Q: The target is a kinase from Actinomycetes: MLVVSGLPGVGKTAVATEIARRVGGVHLSVDPVEDALLACGLEPGWQLGVAAYEAVASMARANLALGRTVVVDAVNDSEAARGTWGRVAEPVTFVVLTCSDPVEHRRRLEGRWREFTRLLEPTWPMVCDRATSYAPWSGEYVEVDTCGLTVAEVCDRLGMRAPAAQRT

The starting minibinder is: MKFPVQVNLYKIKKGENEGSAKLSADSPEELAKEAMKEIEENGFNIAYIKAKVGGHAELENPTFEEILETLEKYFKEALLKAKQ

Predicted complex (target, then binder):
């Protein structure tokens, strides 16, 4: 199972989507689940975040049991959040995306458009604050600085080659 | 009806987020009125306005006119893009 992690605006969802396309996997994202829970009238907060992570974890377990490759995207800014995925599968590959140029990172964050009904768009100062509290990565992980790279180039650097043919 | 402009309101006190709201409406005038109502009733001090086309603005302690001018710009740009 692949877990694509990083701050808002680094390109997690775009990269996770492309990885899943290239490997014929299932893409599961935490943010749409959080938006759906908020739309049901649940209160924002850490319990809502835990619920969204556990809901994605439950769907990941079901898809892995069918022999599918699963690609998750989430911020994963705490060890508790990261621990969610270790309880789902062995092995878990953590892919950590960064953007080393703050001008590029800000531009991506502010330029993106997401069709969420309840999940708010964070401001750049809010993302900067989250960066200061983002837990250091420990153990095994793969890091890619996405600055100046396309989604395809990021996937190529991860060894995720595009399929030679596509059938639907 | 989904409009290609989102208003995110935040109440930031001493660097802490003390409340938030996401708004949508059918026109820039309606959206600006709803935003000012929420700002006045709940003490929101940040309006983060995002458009699918035309960009974004982060407004601190905004007036009704500042919000309305920003929304009118983005709604106009969205309508121009839709005609292409």
């Amino acid at each position: 199972m692949l877990v694509v992690s990083g701050l808002p605006g680094v390109g997690k969802t775009a990269v996770a989507t492309e990885i899943a396309r290239r490997v014929g996997g299932v893409h599961l994202s935490v943010d749409p689940v959080e938006d759906a829970l908020l739309a049901c009238g649940l209160e924002p907060g850490w319990q809502l975040g835990v619920a969204a992570y556990e809901a994605v974890a439950s769907m990941a377990r079901a898809n892995l049991a069918l022999g599918r490759t699963v690609v998750v995207d989430a911020v994963n800014d705490s060890e508790a959040a990261r621990g969610t995925w270790g309880r789902v599968a062995e092995p878990v590959t953590f892919v950590v995306l960064t953007c080393s140029d703050p001008v590029e990172h800000r531009r991506r964050l502010e330029g993106r458009w997401r069709e969420f009904t309840r999940l708010l768009e964070p401001t750049w100062p809010m993302v900067c604050d989250r960066a200061t509290s983002y837990a250091p990565w420990s153990g095994e992980y793969v890091e890619v600085d996405t600055c100046g790279l396309t989604v395809a180039e990021v996937c190529d650097r991860l060894g995720m080659r595009a399929p030679a043919a596509q059938r639907t | 009806m989904k409009f290609p402009v989102q208003v995110n309101l935040y109440k930031i006190k001493k660097g802490e987020n003390e409340g938030s709201a996401k708004l949508s409406a059918d026109s820039p005038e309606e959206l600006a009125k709803e935003a000012m109502k929420e700002i006045e009733e709940n003490g929101f001090n940040i309006a983060y306005i995002k458009a699918k086309v035309g960009g974004h603005a982060e407004l601190e302690n905004p007036t009704f006119e500042e919000i309305l001018e920003t929304l009118e710009k983005y709604f106009k740009e969205a309508l121009l893009k839709a005609k292409q």

A: All structures and binding outcomes here are computed, not measured.

Q: The first candidate is F3R+P4A+N8E. Binder Phe3 and Pro4 graze target Trp113, while Asn8 lies against target Leu120 and Glu121 and hydrogen-bonds to the latter's backbone. What happens?

A: Predicted affinity falls sharply, with no reliable pose. Glu8 may be repelled by target Glu121, though the mutations aren't tested separately.

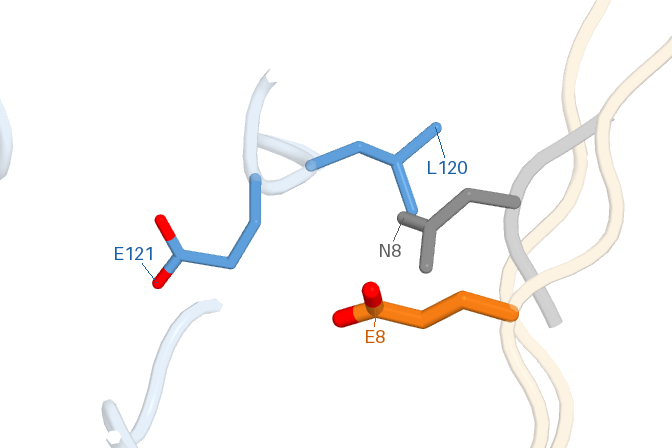
N8E beside target Leu120 and Glu121, with the old side chain gray, the new one orange and target residues blue. Throughout, dashed lines are the polar contacts of just the one model drawn; the discussion ignores those that don't recur across predictions.

Q: What about V5F+Y10M? Binder Val5 brushes target Trp113; Tyr10 meets target Leu120 and Met126 and hydrogen-bonds to the Glu121 backbone.

A: The pair is expected to hurt badly, and the model can't place the binder. Losing tyrosine's ring and hydroxyl is one plausible cause, the bulkier Phe5 another.

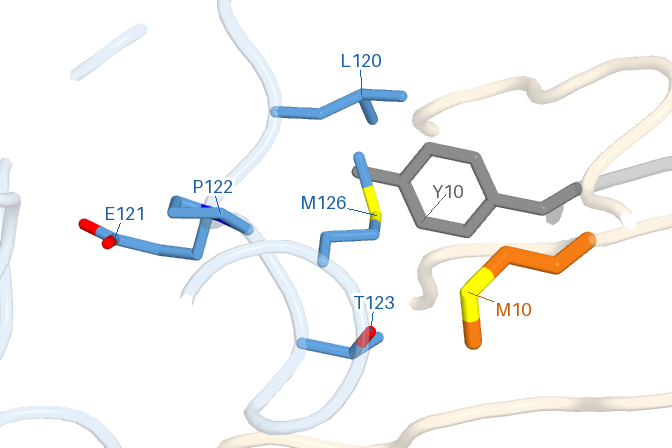
Y10M near target Leu120, Glu121 and Met126.

Q: And K22E+K52N+H56K? Binder Lys22 hydrogen-bonds to the target backbone at Phe116 and Leu119, Lys52 forms a salt bridge with target Glu115, and His56 hydrogen-bonds to target Glu110.

A: By the model, this candidate is far less likely to bind, and its pose is uncertain. Glutamate cannot donate lysine's hydrogen bonds, but any of these mutations could contribute.

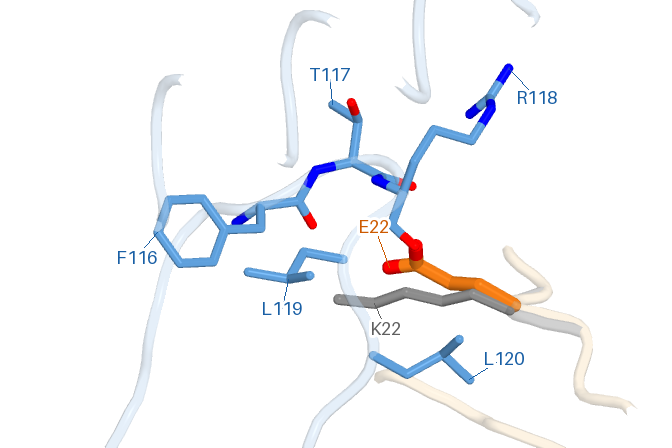
K22E laid onto the earlier pose, with target Phe116 through Leu120.

Q: How does H56A alone fare? The binder's histidine rests on target Glu110 as well as bonding to it.

A: Predicted affinity rises, making this the running best. Ala56 still touches Glu110, without the bond. Binder Gln6 gains a hydrogen bond to the target's Phe116 backbone, and binder Ile12 reaches target Met126. Binder Lys50 loses both its salt bridge to target Glu121 and its closeness to the like-charged Arg112. The smaller residue may let the interface settle better.

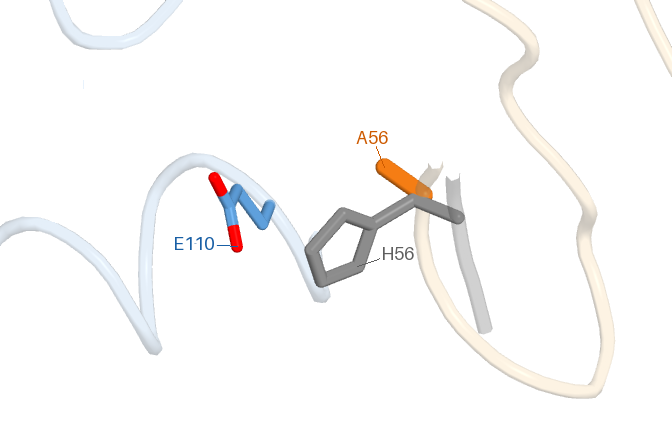
H56A beside target Glu110.

Q: Keeping Ala56, what does N8L+K22A+Y48Q do? Binder Asn8 and Lys22 bond to the target backbone, and Tyr48 lies across target Glu121, Pro122 and Thr123.

A: It is expected to hurt greatly, and no convincing complex forms. Leucine and alanine side chains cannot hydrogen-bond and glutamine lacks the ring, so several losses may add up.

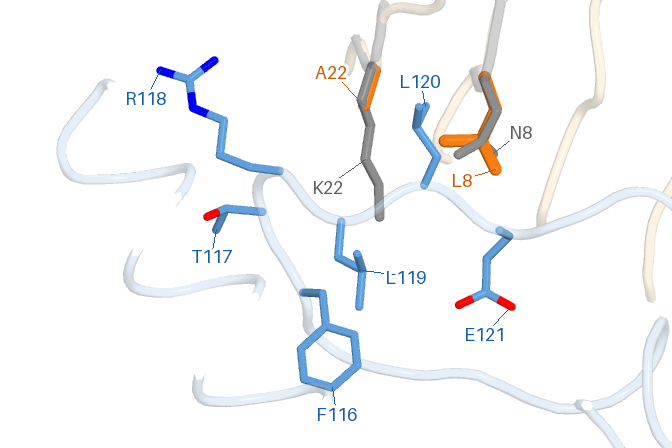
K22A and N8L laid onto the earlier pose, with target Phe116 through Glu121.

Q: Next is N17V+A51S+L80E. Binder Ala51 skims target Trp113, while Asn17 and Leu80 make no lasting target contact.

A: This one is more likely to bind, by the model, and becomes the running best. Val17 grazes target Met126, Ser51 still skims Trp113, and Glu80 stays off the interface. Among other shifts, binder Ser20 meets target Leu120 and binder Gln6 loses its new bond. These contacts don't clearly explain the gain.

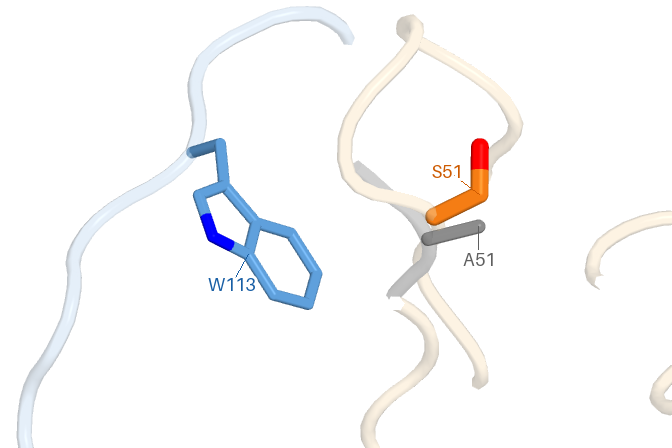
A51S near target Trp113.

Q: With those carried forward, what about G15Y? Binder Gly15 sits in a loop, just reaching target Asp129.

A: Predicted affinity drops steeply, leaving no dependable pose. The loop may need glycine's backbone freedom or lack room for a ring.

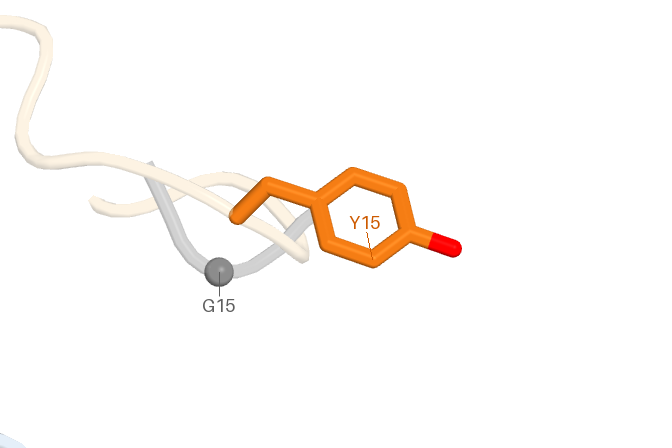
G15Y, with no target residue close enough to be drawn.

Q: And V17I+Y48N? Binder Val17 lightly touches target Met126, and Tyr48 covers target Glu121 through Thr123.

A: The model finds binding much less likely and offers no trustworthy pose. Removing the broad ring seems a likelier cause than adding a carbon at position 17, though neither is isolated.

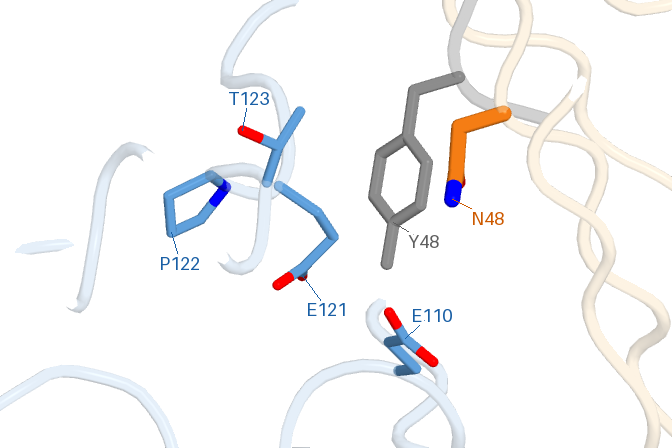
Y48N with target Glu110, Glu121, Pro122 and Thr123.

Q: What of Q6K+E58Y, both on binder strands? Gln6 rests against target Trp113, and Glu58 against target Thr123 and Pro125.

A: Together they are expected to hurt severely, with the binder's placement unresolved. Lysine may suit the arginine-rich target loop poorly here, or tyrosine may crowd its neighbors.

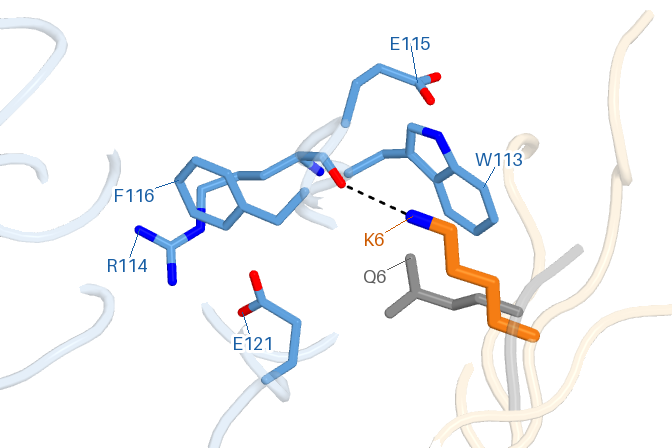
Q6K near target Trp113, Arg114 and Phe116.

Q: How about K2R+A21F+K50R? Binder Lys2 and Ala21 graze target Glu115 and Leu120, respectively. Binder Lys50 hydrogen-bonds to the target backbone at Leu109, Glu110 and Arg112, and here pairs with Glu121.

A: Predicted affinity falls a long way. Arg50 keeps the backbone bonds but loses the salt bridge and the packing against Glu110, and binder Asn8 no longer packs against Glu121. Arginine's wider tip may fit poorly, although Phe21 could also disturb the fold.

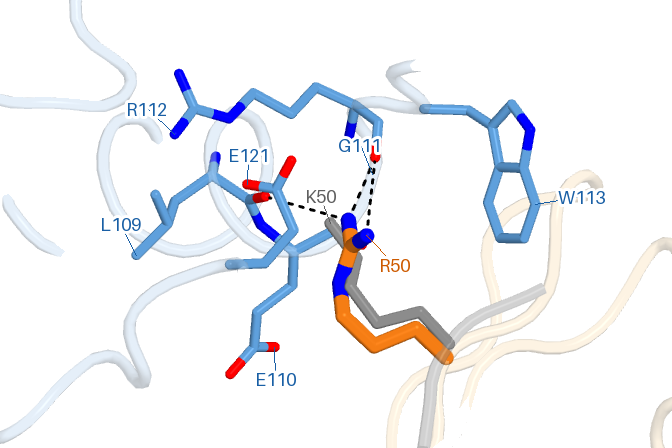
K50R with target Leu109 through Trp113 and Glu121.

Q: What does V17W+K22T do? Binder Val17 brushes target Met126; Lys22 bonds to the target's Phe116 and Leu119 backbone and lies along Arg118 and Leu120.

A: It is far less likely to bind, by the model. Trp17 settles against Met126, but Thr22 keeps only Arg118, bonding to its backbone, and binder Lys50 loses its bond to target Glu110. Threonine is probably too short to replace lysine.

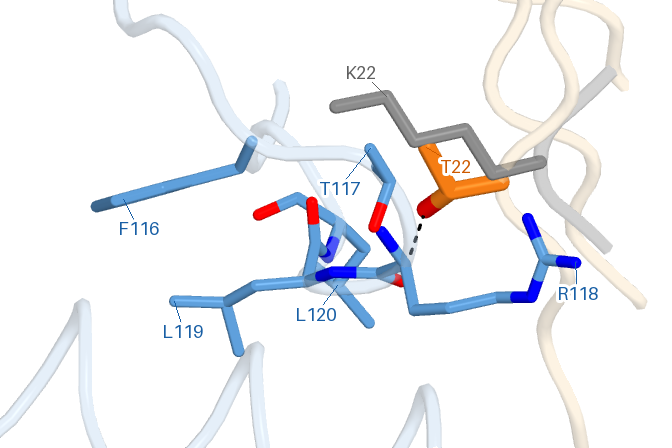
K22T beside target Phe116 through Leu120.

Q: And Y48V+K52R? Binder Tyr48 spans target Glu121 through Thr123, while Lys52 leans on target Trp113.

A: Expected affinity plunges, and no clear pose emerges. Valine probably cannot cover the same surface as tyrosine, though Arg52 may share the blame.

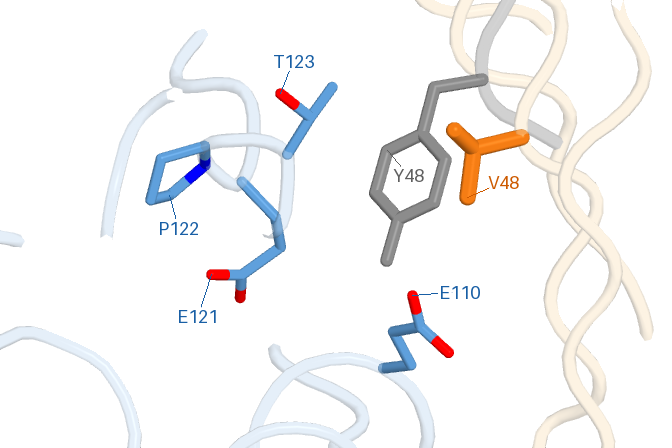
Y48V near target Glu121, Pro122 and Thr123.

Q: What about P4V+E41K? Binder Pro4 sits in a loop grazing target Trp113, and Glu41 is on a binder helix without stable target contact.

A: The pair is expected to help and joins the running best. Val4 still only grazes Trp113 and Lys41 stays off the interface, so the contacts leave the improvement unexplained.

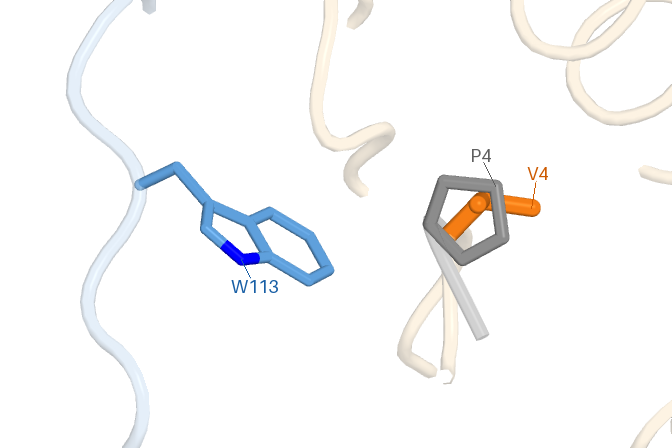
P4V beside target Trp113.

Q: From there, how does V4N fare, given the binder valine's light touch on target Trp113?

A: Predicted affinity falls, so Val4 stays. Asn4 makes similarly faint contact. Valine's preference for an extended backbone may support the adjoining strand.

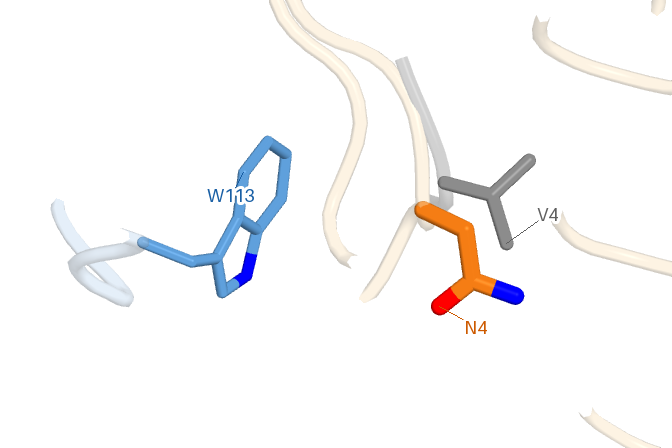
V4N beside target Trp113.

Q: What does Y48M do alone, replacing the binder ring over target Glu121, Pro122 and Thr123?

A: It is expected to hurt a great deal. Met48 reaches Glu121 and Thr123 but misses Pro122, while binder Tyr10 picks up Thr123. This suggests that a flexible hydrophobic chain cannot stand in for tyrosine's flat ring and hydroxyl.

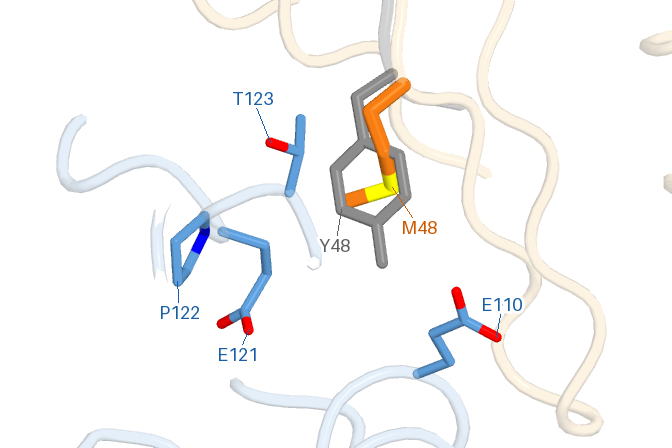
Y48M with target Glu121, Pro122 and Thr123.

Q: And Y48F+S51A+A56H? Binder Tyr48 covers that same stretch, Ser51 skims target Trp113, and Ala56 touches target Glu110.

A: Binding becomes much less likely, by the model, with no credible pose. The tyrosine hydroxyl may matter, but this candidate also undoes the favorable H56A and restores Ala51, so phenylalanine cannot be blamed alone.

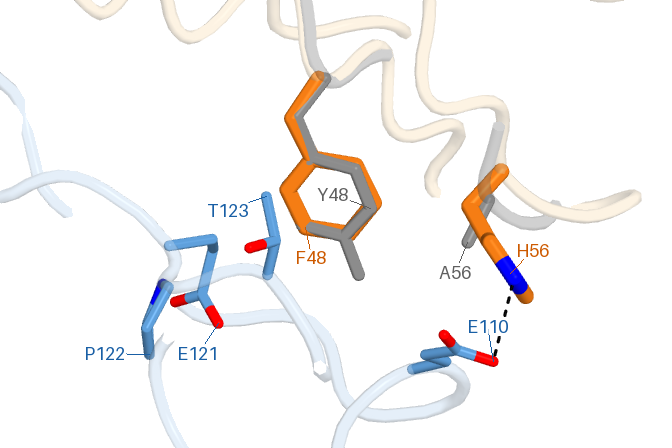
Y48F and A56H with target Glu110 and Glu121 through Thr123.

Q: Which design is best overall?

A: The one carrying P4V+N17V+E41K+A51S+H56A+L80E, with a confidently modelled interface and predicted affinity far above the start: MKFVVQVNLYKIKKGEVEGSAKLSADSPEELAKEAMKEIEKNGFNIAYIKSKVGGAAELENPTFEEILETLEKYFKEALEKAKQ

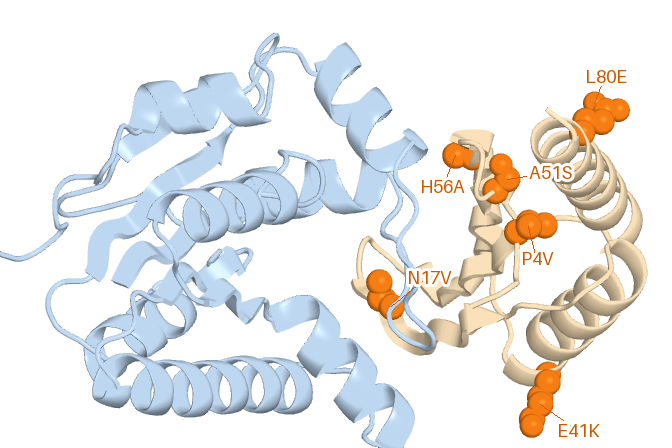
The whole final complex, with the target pale blue, the binder pale orange and side chains that differ from the start as orange spheres.

Q: What does this target want from a binder?

A: The predictions favor strands whose side chains hydrogen-bond to the backbone of the target's long loop, Arg112 through Thr123, and cover its nonpolar surfaces. Binder Asn8 and Tyr10 bond to the target's Glu121 backbone and flank Leu120. Long lysines suit binder positions 22 and 50, the former reaching the target backbone at Phe116 and Leu119, the latter at Leu109, Glu110 and Arg112 while pairing with Glu121.

For packing, they favor binder Tyr48 over target Pro122, Gln6 and Lys52 against target Trp113, Glu58 by target Thr123, and a small alanine rather than histidine at 56, facing target Glu110. At the binder's edges, they prefer glycine to tyrosine at 15 and valine to asparagine at 4.

They argue against replacing Tyr48, shortening Lys22, enlarging Lys50 or putting acidic residues at binder positions 8 and 22, though only the Tyr48 warning is backed by a mutation tested alone.